# Side-chain requirements of a nanobody against a DUF6950 protein

A site made of helix and loop residues, several with little or no side chain, poses a chemical problem: a binder must make up for the water it displaces with only modest hydrophobic surface to work with. The target here is a DUF6950 domain-containing protein from Methylobacterium, and the binder is a nanobody (VHH).

Target sequence: MRSPPPDTAVLLVDHLRAGSRTPFAWGTCDCALWAADWVKARCGIDPAGGLRGRYRTAIGAGRHIRRLGGFVAQVRGLMASAGFAETREPAIGDVAVVDTPVGPALAIRTRTGWAAKAERGVICAPFPVLAAWSLA

Starting nanobody: QVQLQESGGGLVQPGGSLRLSCAASGSSISKYTMGWYRQAPGKQRELVAAIRTNGRTGYADSVKGRFTISRDNAKNTVYLQMNSLKPEDTAVYYCTATDIRENKQYWGQGTQVTVSS

Folding the sequences together gives this model.
Amino acid sequence: MRSPPPDTAVLLVDHLRAGSRTPFAWGTCDCALWAADWVKARCGIDPAGGLRGRYRTAIGAGRHIRRLGGFVAQVRGLMASAGFAETREPAIGDVAVVDTPVGPALAIRTRTGWAAKAERGVICAPFPVLAAWSLA
Amino acid sequence: QVQLQESGGGLVQPGGSLRLSCAASGSSISKYTMGWYRQAPGKQRELVAAIRTNGRTGYADSVKGRFTISRDNAKNTVYLQMNSLKPEDTAVYYCTATDIRENKQYWGQGTQVTVSS
Repeated sequence: MRSPPPDTAVLLVDHLRAGSRTPFAWGTCDCALWAADWVKARCGIDPAGGLRGRYRTAIGAGRHIRRLGGFVAQVRGLMASAGFAETREPAIGDVAVVDTPVGPALAIRTRTGWAAKAERGVICAPFPVLAAWSLA
Repeated sequence: QVQLQESGGGLVQPGGSLRLSCAASGSSISKYTMGWYRQAPGKQRELVAAIRTNGRTGYADSVKGRFTISRDNAKNTVYLQMNSLKPEDTAVYYCTATDIRENKQYWGQGTQVTVSS
């Protein structure tokens, strides 16, 4: 189990609150980009920089987010290219692709589970992890 | 446009060490995320280590504590120090430079590392 950097939990609470108040919008704050914003804020490096504003609908997102295996593979490529290594031992504040009832999402590790952007707010549960990355 | 040339690969016994170097030309490495990928026969290529533009590093679980990536911007070179080598580390190692703002990644030609008794 790896310890998070100092202040991660405090910053994460703020990000969760912002996500709860921000409407879901494809291409700006969605099931991938909300967590990508967290990566950018924590690390100063945006793994999703080429995707922001490039789609505005679910159909447009489909070119970038496909079936479950397609989404995982796409996120793997983006995270590796941005210099983030996969881990089997994610710490609070790390990110993962998780399997939610409404499809895969990029989520942020909380103390008790994984937080993902949903149409109404942020959902948090112990979702199954498909792949995870260390932000250290 | 950056060109990358790896060196330092070779044959080493288990438990030994190797230091890979990646010399860059054509552009400064300071603006790129620099990384080392490896590919063993029959396996998918995987990110082993990266050093991001802010200087922070990331490592695959299988190499943490054994491998260290570093960069020397003055020499335009990135290094991978590999200690406590295992047969599972046998692969071709590729240096990469990534401009994530432009979604462009540049690759070296690779250097073979073989860990065998």

All structures and binding effects described here are computed, not observed. Each variant is made from, and compared with, the best design so far, called the reference. Numbering is sequential along each chain and follows no antibody scheme. Mutations are always in the nanobody, whose binding loops are CDR1, CDR2 and CDR3.

## 1. Positions 53, 98 and 105

Binding-wise, the variant with Thr53 to Met, Thr98 to Val and Gln105 to Arg is predicted to be impaired. It lengthens a CDR2 side chain, while CDR3 loses a hydroxyl and gains a positive charge. Neither it nor the starting design can be placed reliably on the target, so contacts cannot explain the difference.

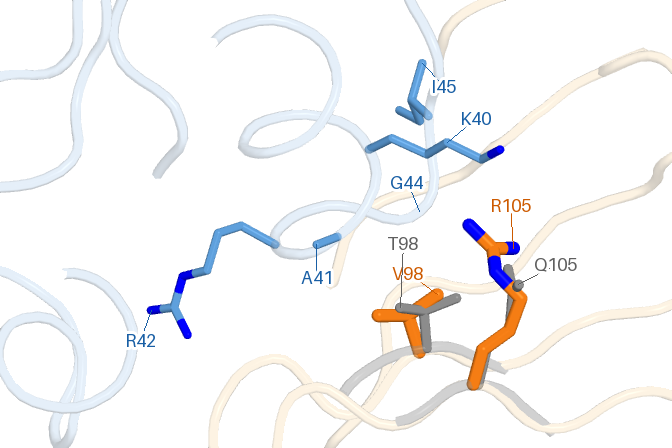
Thr98 to Val and Gln105 to Arg near target Lys40, Arg42 and Ile45, with the old binder overlaid on the new pose, old side chains gray, new ones orange and target residues blue. Dashes in these pictures mark polar contacts in a single prediction; the description keeps to bonds found in a majority of the models.

## 2. Positions 33, 56 and 98

Once Thr33 to Asp, Arg56 to Leu and Thr98 to Asn are introduced, the predicted interaction weakens. The mutations, one in each loop, together make the nanobody more negative. Again there is no dependable pose to interpret, and the starting design remains the reference.

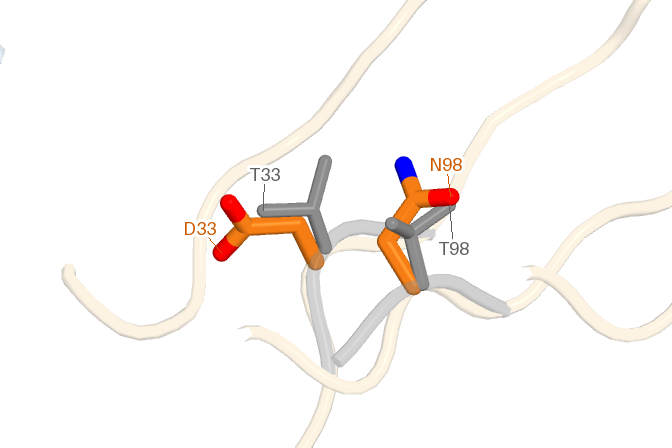
Thr33 to Asp and Thr98 to Asn, with no target residue near enough to draw.

## 3. Positions 58 and 100

For Gly58 to Ser with Ile100 to Leu, predicted binding improves greatly. A well-defined complex appears, in which Ser58 of CDR2 rests against target Phe84 and hydrogen-bonds to the backbone of target Ala85, while Leu100 of CDR3 covers target Ala82.

Serine may supply a short polar group while restraining the chain, and leucine, which branches farther from the backbone than isoleucine, may fit better over an alanine. Their contributions cannot be separated, and both pass into the new reference.

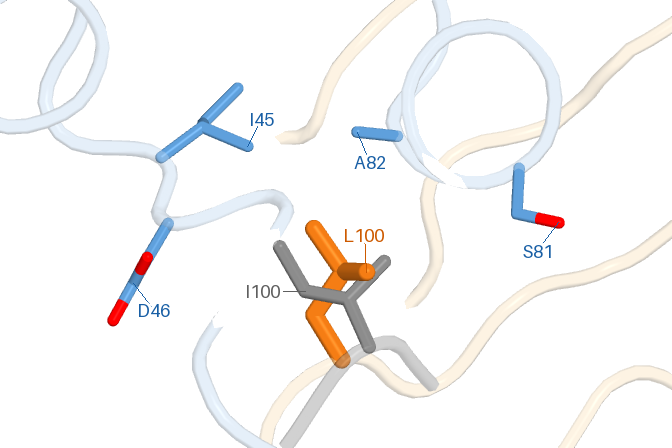
Ile100 to Leu beside target Ile45, Asp46, Ser81 and Ala82.

## 4. Positions 52, 59 and 103

The variant with Arg52 to Tyr, Tyr59 to Gln and Asn103 to Arg is severely impaired in predicted binding. In the reference, Arg52 of CDR2 lies against target Ile45, Gly83 and Phe84 and hydrogen-bonds to the backbone of Gly83 and Ala136. Binder Tyr59 and Asn103 only graze the target. Losing Arg52 is therefore the likeliest reason that no reliable pose survives, and the reference stands.

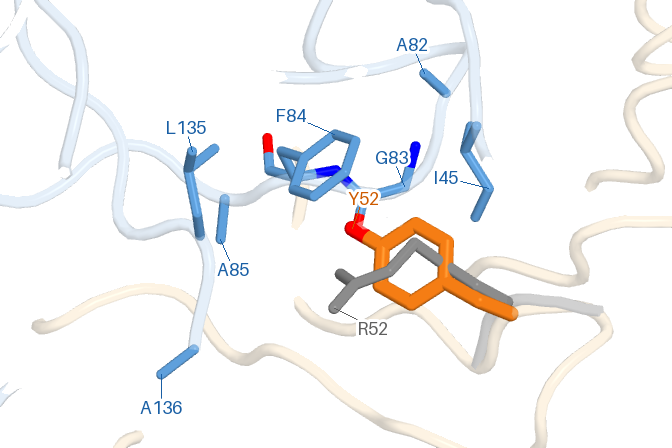
Arg52 to Tyr, overlaid on the reference pose, among target Ile45, Gly83, Phe84 and Ala136.

## 5. Positions 53 and 100

With Thr53 to Tyr and Leu100 to Tyr in place, the modelled interaction weakens sharply. Thr53 of the reference just brushes target Ile45, and Leu100 sits on target Ala82. An aromatic ring may be too large at either position, although the variant's placement is too uncertain to show a clash. Neither mutation is kept.

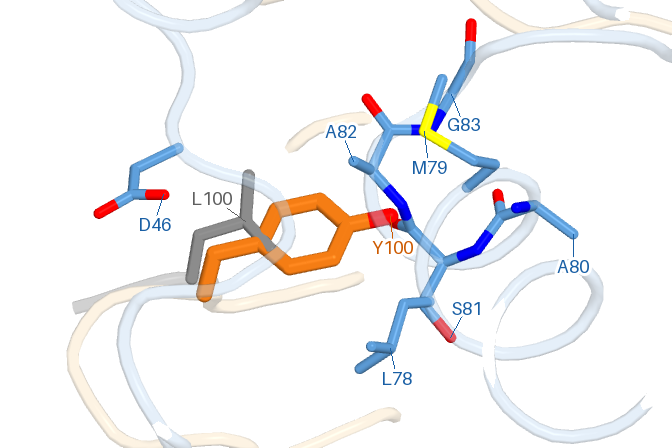
Leu100 to Tyr, overlaid on the reference pose, near target Ser81 and Ala82.

## 6. Positions 50, 98 and 100

For Ala50 to Arg, Thr98 to Asn and Leu100 to Gln, computed binding deteriorates greatly. In the reference, Ala50 of CDR2 meets target Gly83, and Thr98 hydrogen-bonds to the backbone of target Ser81. Arginine plausibly crowds the close approach to glycine, while glutamine puts a polar amide where leucine covers target Ala82. The variant has no clear pose and is dropped.

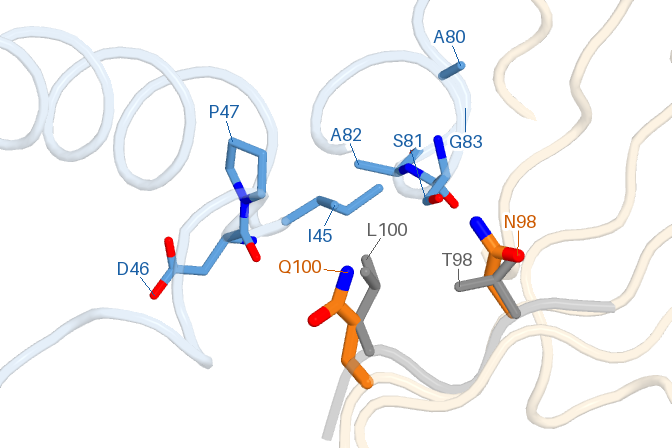
Leu100 to Gln and Thr98 to Asn, overlaid on the reference pose, near target Ser81, Ala82 and Gly83.

## 7. Positions 29, 54 and 98

Binding-wise, the variant with Ile29 to Val, Asn54 to Thr and Thr98 to Ser is predicted to be improved. Ser98 retains both the packing and the backbone hydrogen bond at target Ser81, and binder Leu100 now reaches that serine too. Removing threonine's methyl group may let CDR3 settle closer.

Position 54 gives up a hydrogen bond to the backbone of target Cys43 for glancing contact with Cys43 and Ile45, so that bond appears dispensable. Position 29, in CDR1, makes no steady contact before or after. All three mutations enter the reference, with no individual credit assignable.

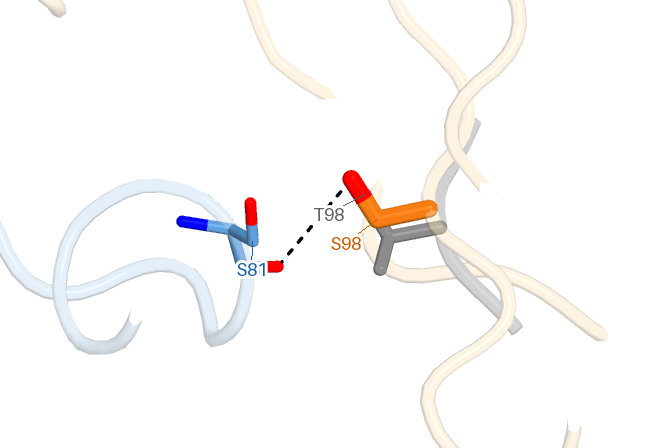
Thr98 to Ser beside target Ser81.

## 8. Positions 53, 57 and 59

Once Thr53 to Val, Thr57 to Pro and Tyr59 to Leu are introduced into CDR2, the predicted interaction strengthens. Valine keeps threonine's shape but replaces its hydroxyl with a methyl, and a marginal contact with target Ile45 becomes real packing. This hydrophobic match is a plausible source of the gain.

Pro57, like the threonine before it, only skims target Ala136, though it may stiffen the loop. Leu59 remains peripheral, near target Ala85, and binder Ser58 loses its packing against target Phe84. This variant becomes the reference.

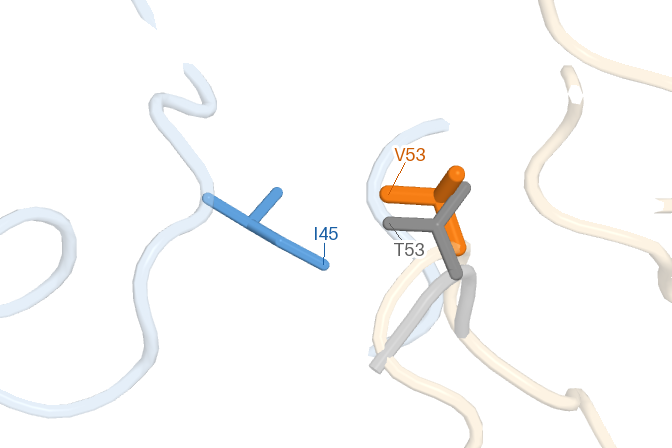
Thr53 to Val beside target Ile45.

## 9. Positions 56, 58 and 100

For Arg56 to Ser, Ser58 to Arg and Leu100 to Met, predicted binding falls far below the reference, which is retained. Each mutation replaces a working residue: Arg56 leans on target Ala136, Ser58 bonds to the backbone of target Ala85, and Leu100 covers target Ser81 and Ala82. Arginine may be too long to stand in for serine, but no trustworthy pose remains to confirm this.

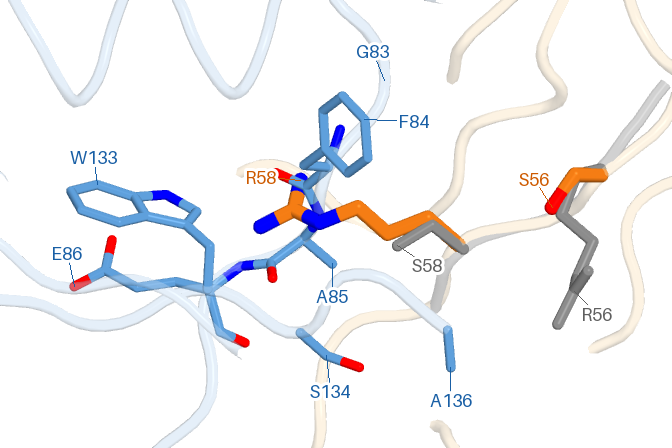
Ser58 to Arg and Arg56 to Ser, overlaid on the reference pose, near target Phe84, Ala85 and Ala136.

## 10. Positions 33, 54 and 59

The variant with Thr33 to Asn, Thr54 to Asp and Leu59 to Tyr is strongly impaired in computed binding. In CDR1, Asn33 trades packing against target Ala82 for hydrogen bonds to the backbone of Ser81 and Ala82. Asp54 only brushes target Cys43, whereas Thr54 in the current reference packs against target Ile45. Tyr59 stays marginal.

Elsewhere, binder Val53 loses its packing with target Ile45, Arg52 its packing with target Ala82, and Ser98 its hydrogen bond to target Ser81. The new bonds apparently do not repay these losses, and a carboxylate may be poorly suited beside isoleucine. The variant is set aside.

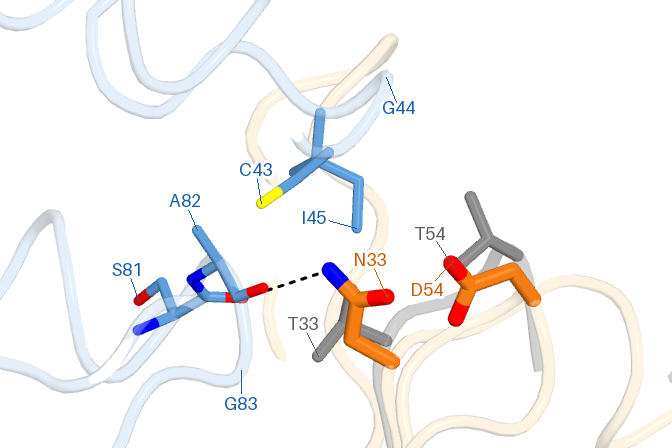
Thr33 to Asn and Thr54 to Asp near target Cys43, Ile45, Ser81 and Ala82.

## 11. Positions 52, 58 and 105

Once Arg52 to Met, Ser58 to Leu and Gln105 to Tyr are introduced, the modelled interaction weakens greatly. Methionine and leucine side chains cannot form hydrogen bonds like those that Arg52 and Ser58 make with the target backbone. Gln105, which hardly reaches target Ser81, probably matters less. The pose becomes uncertain, and the reference is unchanged.

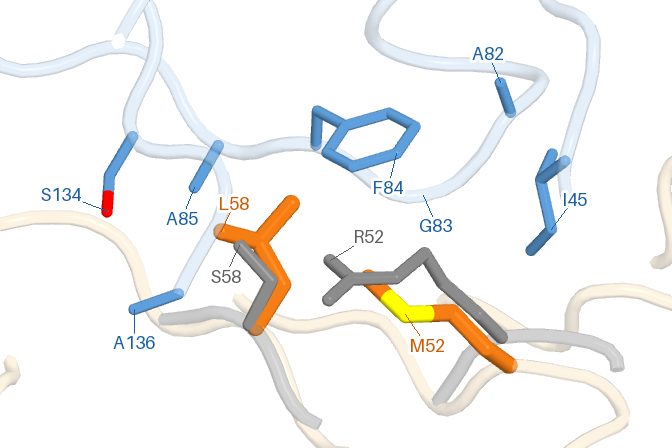
Arg52 to Met and Ser58 to Leu, overlaid on the reference pose, near target Gly83, Ala85 and Ala136.

## 12. Positions 52 and 100

For Arg52 to Val with Leu100 to Ile, predicted binding deteriorates steeply. Valine has neither the reach nor the hydrogen-bond donors to bridge target Gly83 and Ala136. Isoleucine restores the starting residue where leucine covers target Ser81 and Ala82, but its effect cannot be separated from the loss of arginine. The variant lacks a defined pose and is not carried forward.

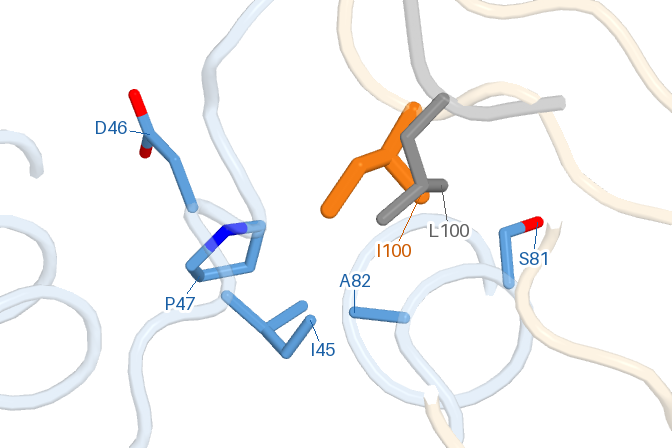
Leu100 to Ile near target Ile45, Ser81 and Ala82.

## 13. Positions 33, 57 and 59

Binding-wise, the variant with Thr33 to Ile, Pro57 to Gly and Leu59 to Ala is predicted to be heavily impaired. Of the replaced residues, only Thr33 packs against the target, at Ala82. The larger isoleucine may crowd that contact, and glycine in place of proline may loosen CDR2. No reliable complex is available to distinguish these explanations, and the reference holds.

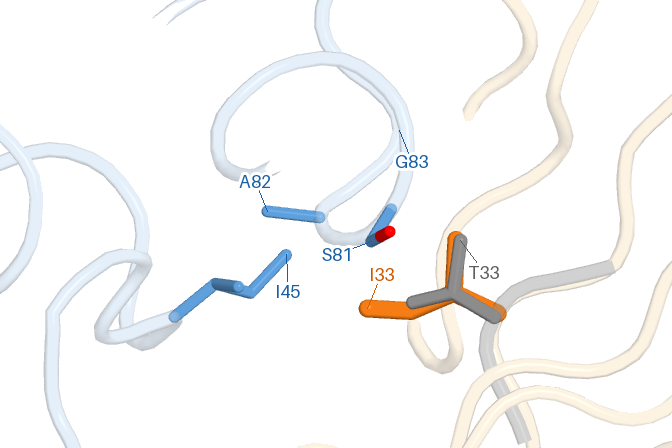
Thr33 to Ile near target Ile45, Ser81, Ala82 and Gly83.

## 14. Positions 50 and 52

With Ala50 to Asn and Arg52 to Tyr introduced, the computed interaction becomes far weaker. Both original residues lie against target Gly83. Asparagine adds bulk and polarity there, and tyrosine's rigid ring is unlikely to reproduce arginine's bonds to the backbone. As in variant 4, which also carries Tyr52, the pose is unresolved and the mutations are discarded.

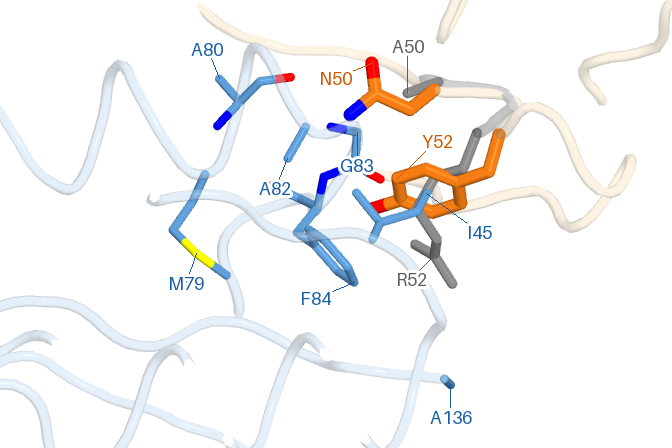
Arg52 to Tyr and Ala50 to Asn, overlaid on the reference pose, near target Ile45, Gly83 and Phe84.

## 15. Positions 33, 58 and 59

For Thr33 to Leu, Ser58 to Pro and Leu59 to Thr, expected binding deteriorates greatly. Proline has neither a hydroxyl nor a backbone NH, so it may be unable to keep the hydrogen bond to target Ala85. Leu33 adds bulk opposite target Ala82, while position 59 has little contact to lose. The variant cannot be placed with confidence and is rejected.

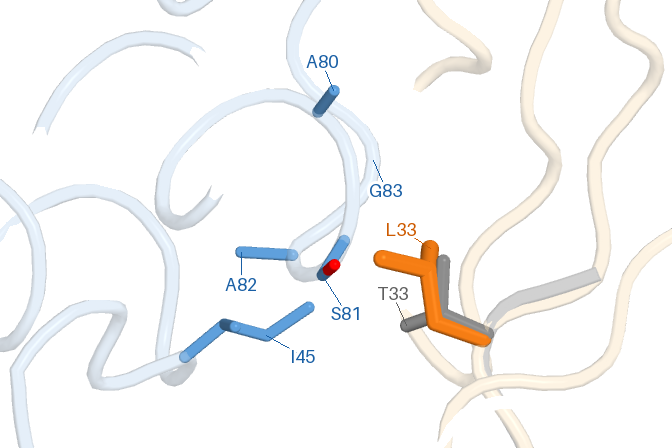
Thr33 to Leu, overlaid on the reference pose, near target Ser81, Ala82 and Gly83.

## 16. Positions 33, 52 and 98

The variant with Thr33 to Ile, Arg52 to Trp and Ser98 to Gln is severely impaired in modelled binding. In the reference, these positions enclose the target stretch from Ser81 to Phe84. Bulkier side chains could hold the nanobody away from it and break the backbone hydrogen bonds made by Arg52 and Ser98. No dependable pose emerges, and the reference stays.

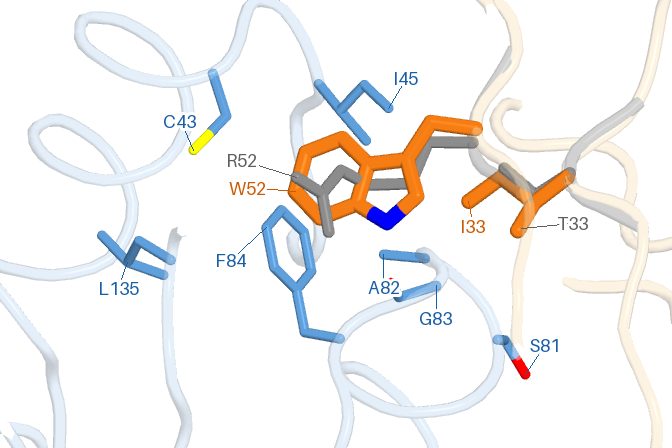
Arg52 to Trp and Thr33 to Ile, overlaid on the reference pose, near target Ile45, Ala82 and Phe84.

## 17. Positions 52, 58 and 100

Once Arg52 to Thr, Ser58 to Leu and Leu100 to Gln are introduced, the predicted interaction weakens sharply. Threonine is probably too short to span target Gly83 and Ala136. The other mutations reverse the local chemistry, placing hydrocarbon at the hydrogen bond to target Ala85 and an amide at the nonpolar contact with target Ala82. The placement is uncertain, and nothing is kept.

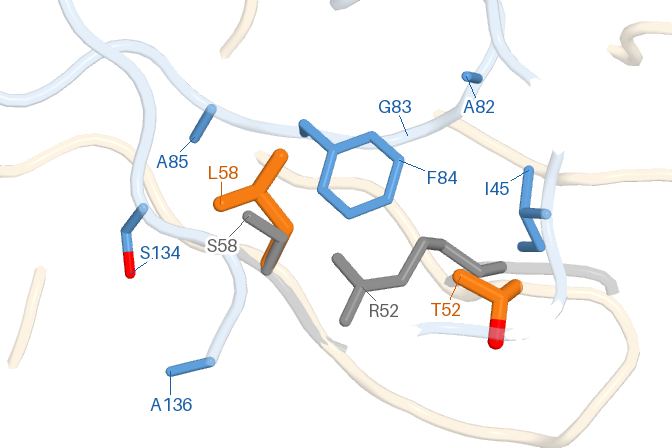
Arg52 to Thr and Ser58 to Leu, overlaid on the reference pose, near target Gly83, Ala85 and Ala136.

## 18. Positions 33, 58 and 98

For Thr33 to Val, Ser58 to Gly and Ser98 to Leu, computed binding drops far below the reference. Each mutation removes a hydroxyl. Valine preserves threonine's size opposite target Ala82, so suspicion falls more on the loss of the serines that bond to the backbone of target Ala85 and Ser81. Without a reliable pose this remains an inference, and the variant is dropped.

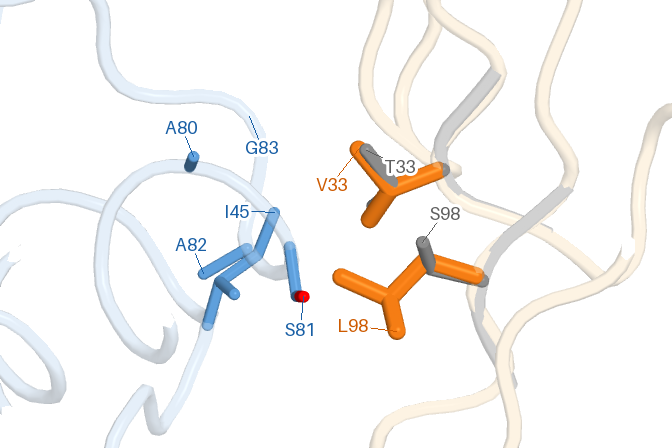
Thr33 to Val and Ser98 to Leu, overlaid on the reference pose, near target Ala80, Ser81 and Ala82.

## The final design and what the target favors

The best design is variant 8, whose predicted binding is far better than that of the start and whose interface is modelled with confidence. It carries Ile29 to Val, Thr53 to Val, Asn54 to Thr, Thr57 to Pro, Gly58 to Ser, Tyr59 to Leu, Thr98 to Ser and Ile100 to Leu.

Final nanobody: QVQLQESGGGLVQPGGSLRLSCAASGSSVSKYTMGWYRQAPGKQRELVAAIRVTGRPSLADSVKGRFTISRDNAKNTVYLQMNSLKPEDTAVYYCTASDLRENKQYWGQGTQVTVSS

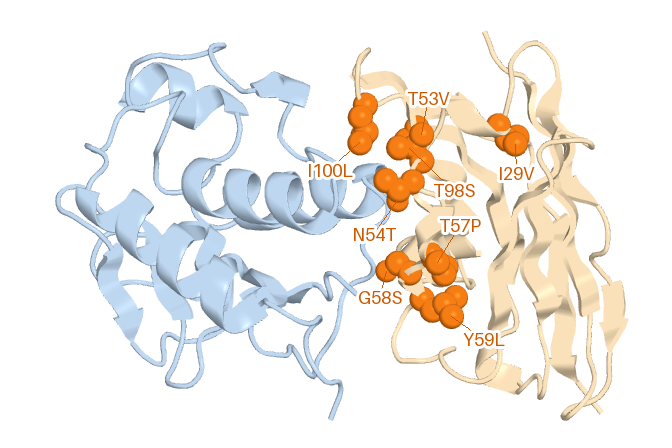
The whole final complex, with the target pale blue, the binder pale orange and side chains that differ from the start as orange spheres.

The predictions favor a binder that hydrogen-bonds to the target's backbone. Arginine at position 52 reaches target Gly83 and Ala136, while small serines at 58 and 98 engage target Ala85 and Ser81.

Around these bonds they favor compact packing: Ala50 on target Gly83, Thr33 and Leu100 on target Ala82, and Val53 and Thr54 on target Ile45. Binder Arg56 also rests on target Ala136. The unmutated framework contributes too, with Tyr37 on target Ala80, Leu47 on target Ala80 and Ala85, and Asp61 bonding to target Thr87 and the backbone of Arg88.

Because every variant combines mutations, single-position preferences are inferred. Within that limit, the predictions argue against replacing Arg52 or Leu100, adding bulk at 33, 50, 58 or 98, and gaining new hydrogen bonds at the expense of packing on target Ile45 and Ala82.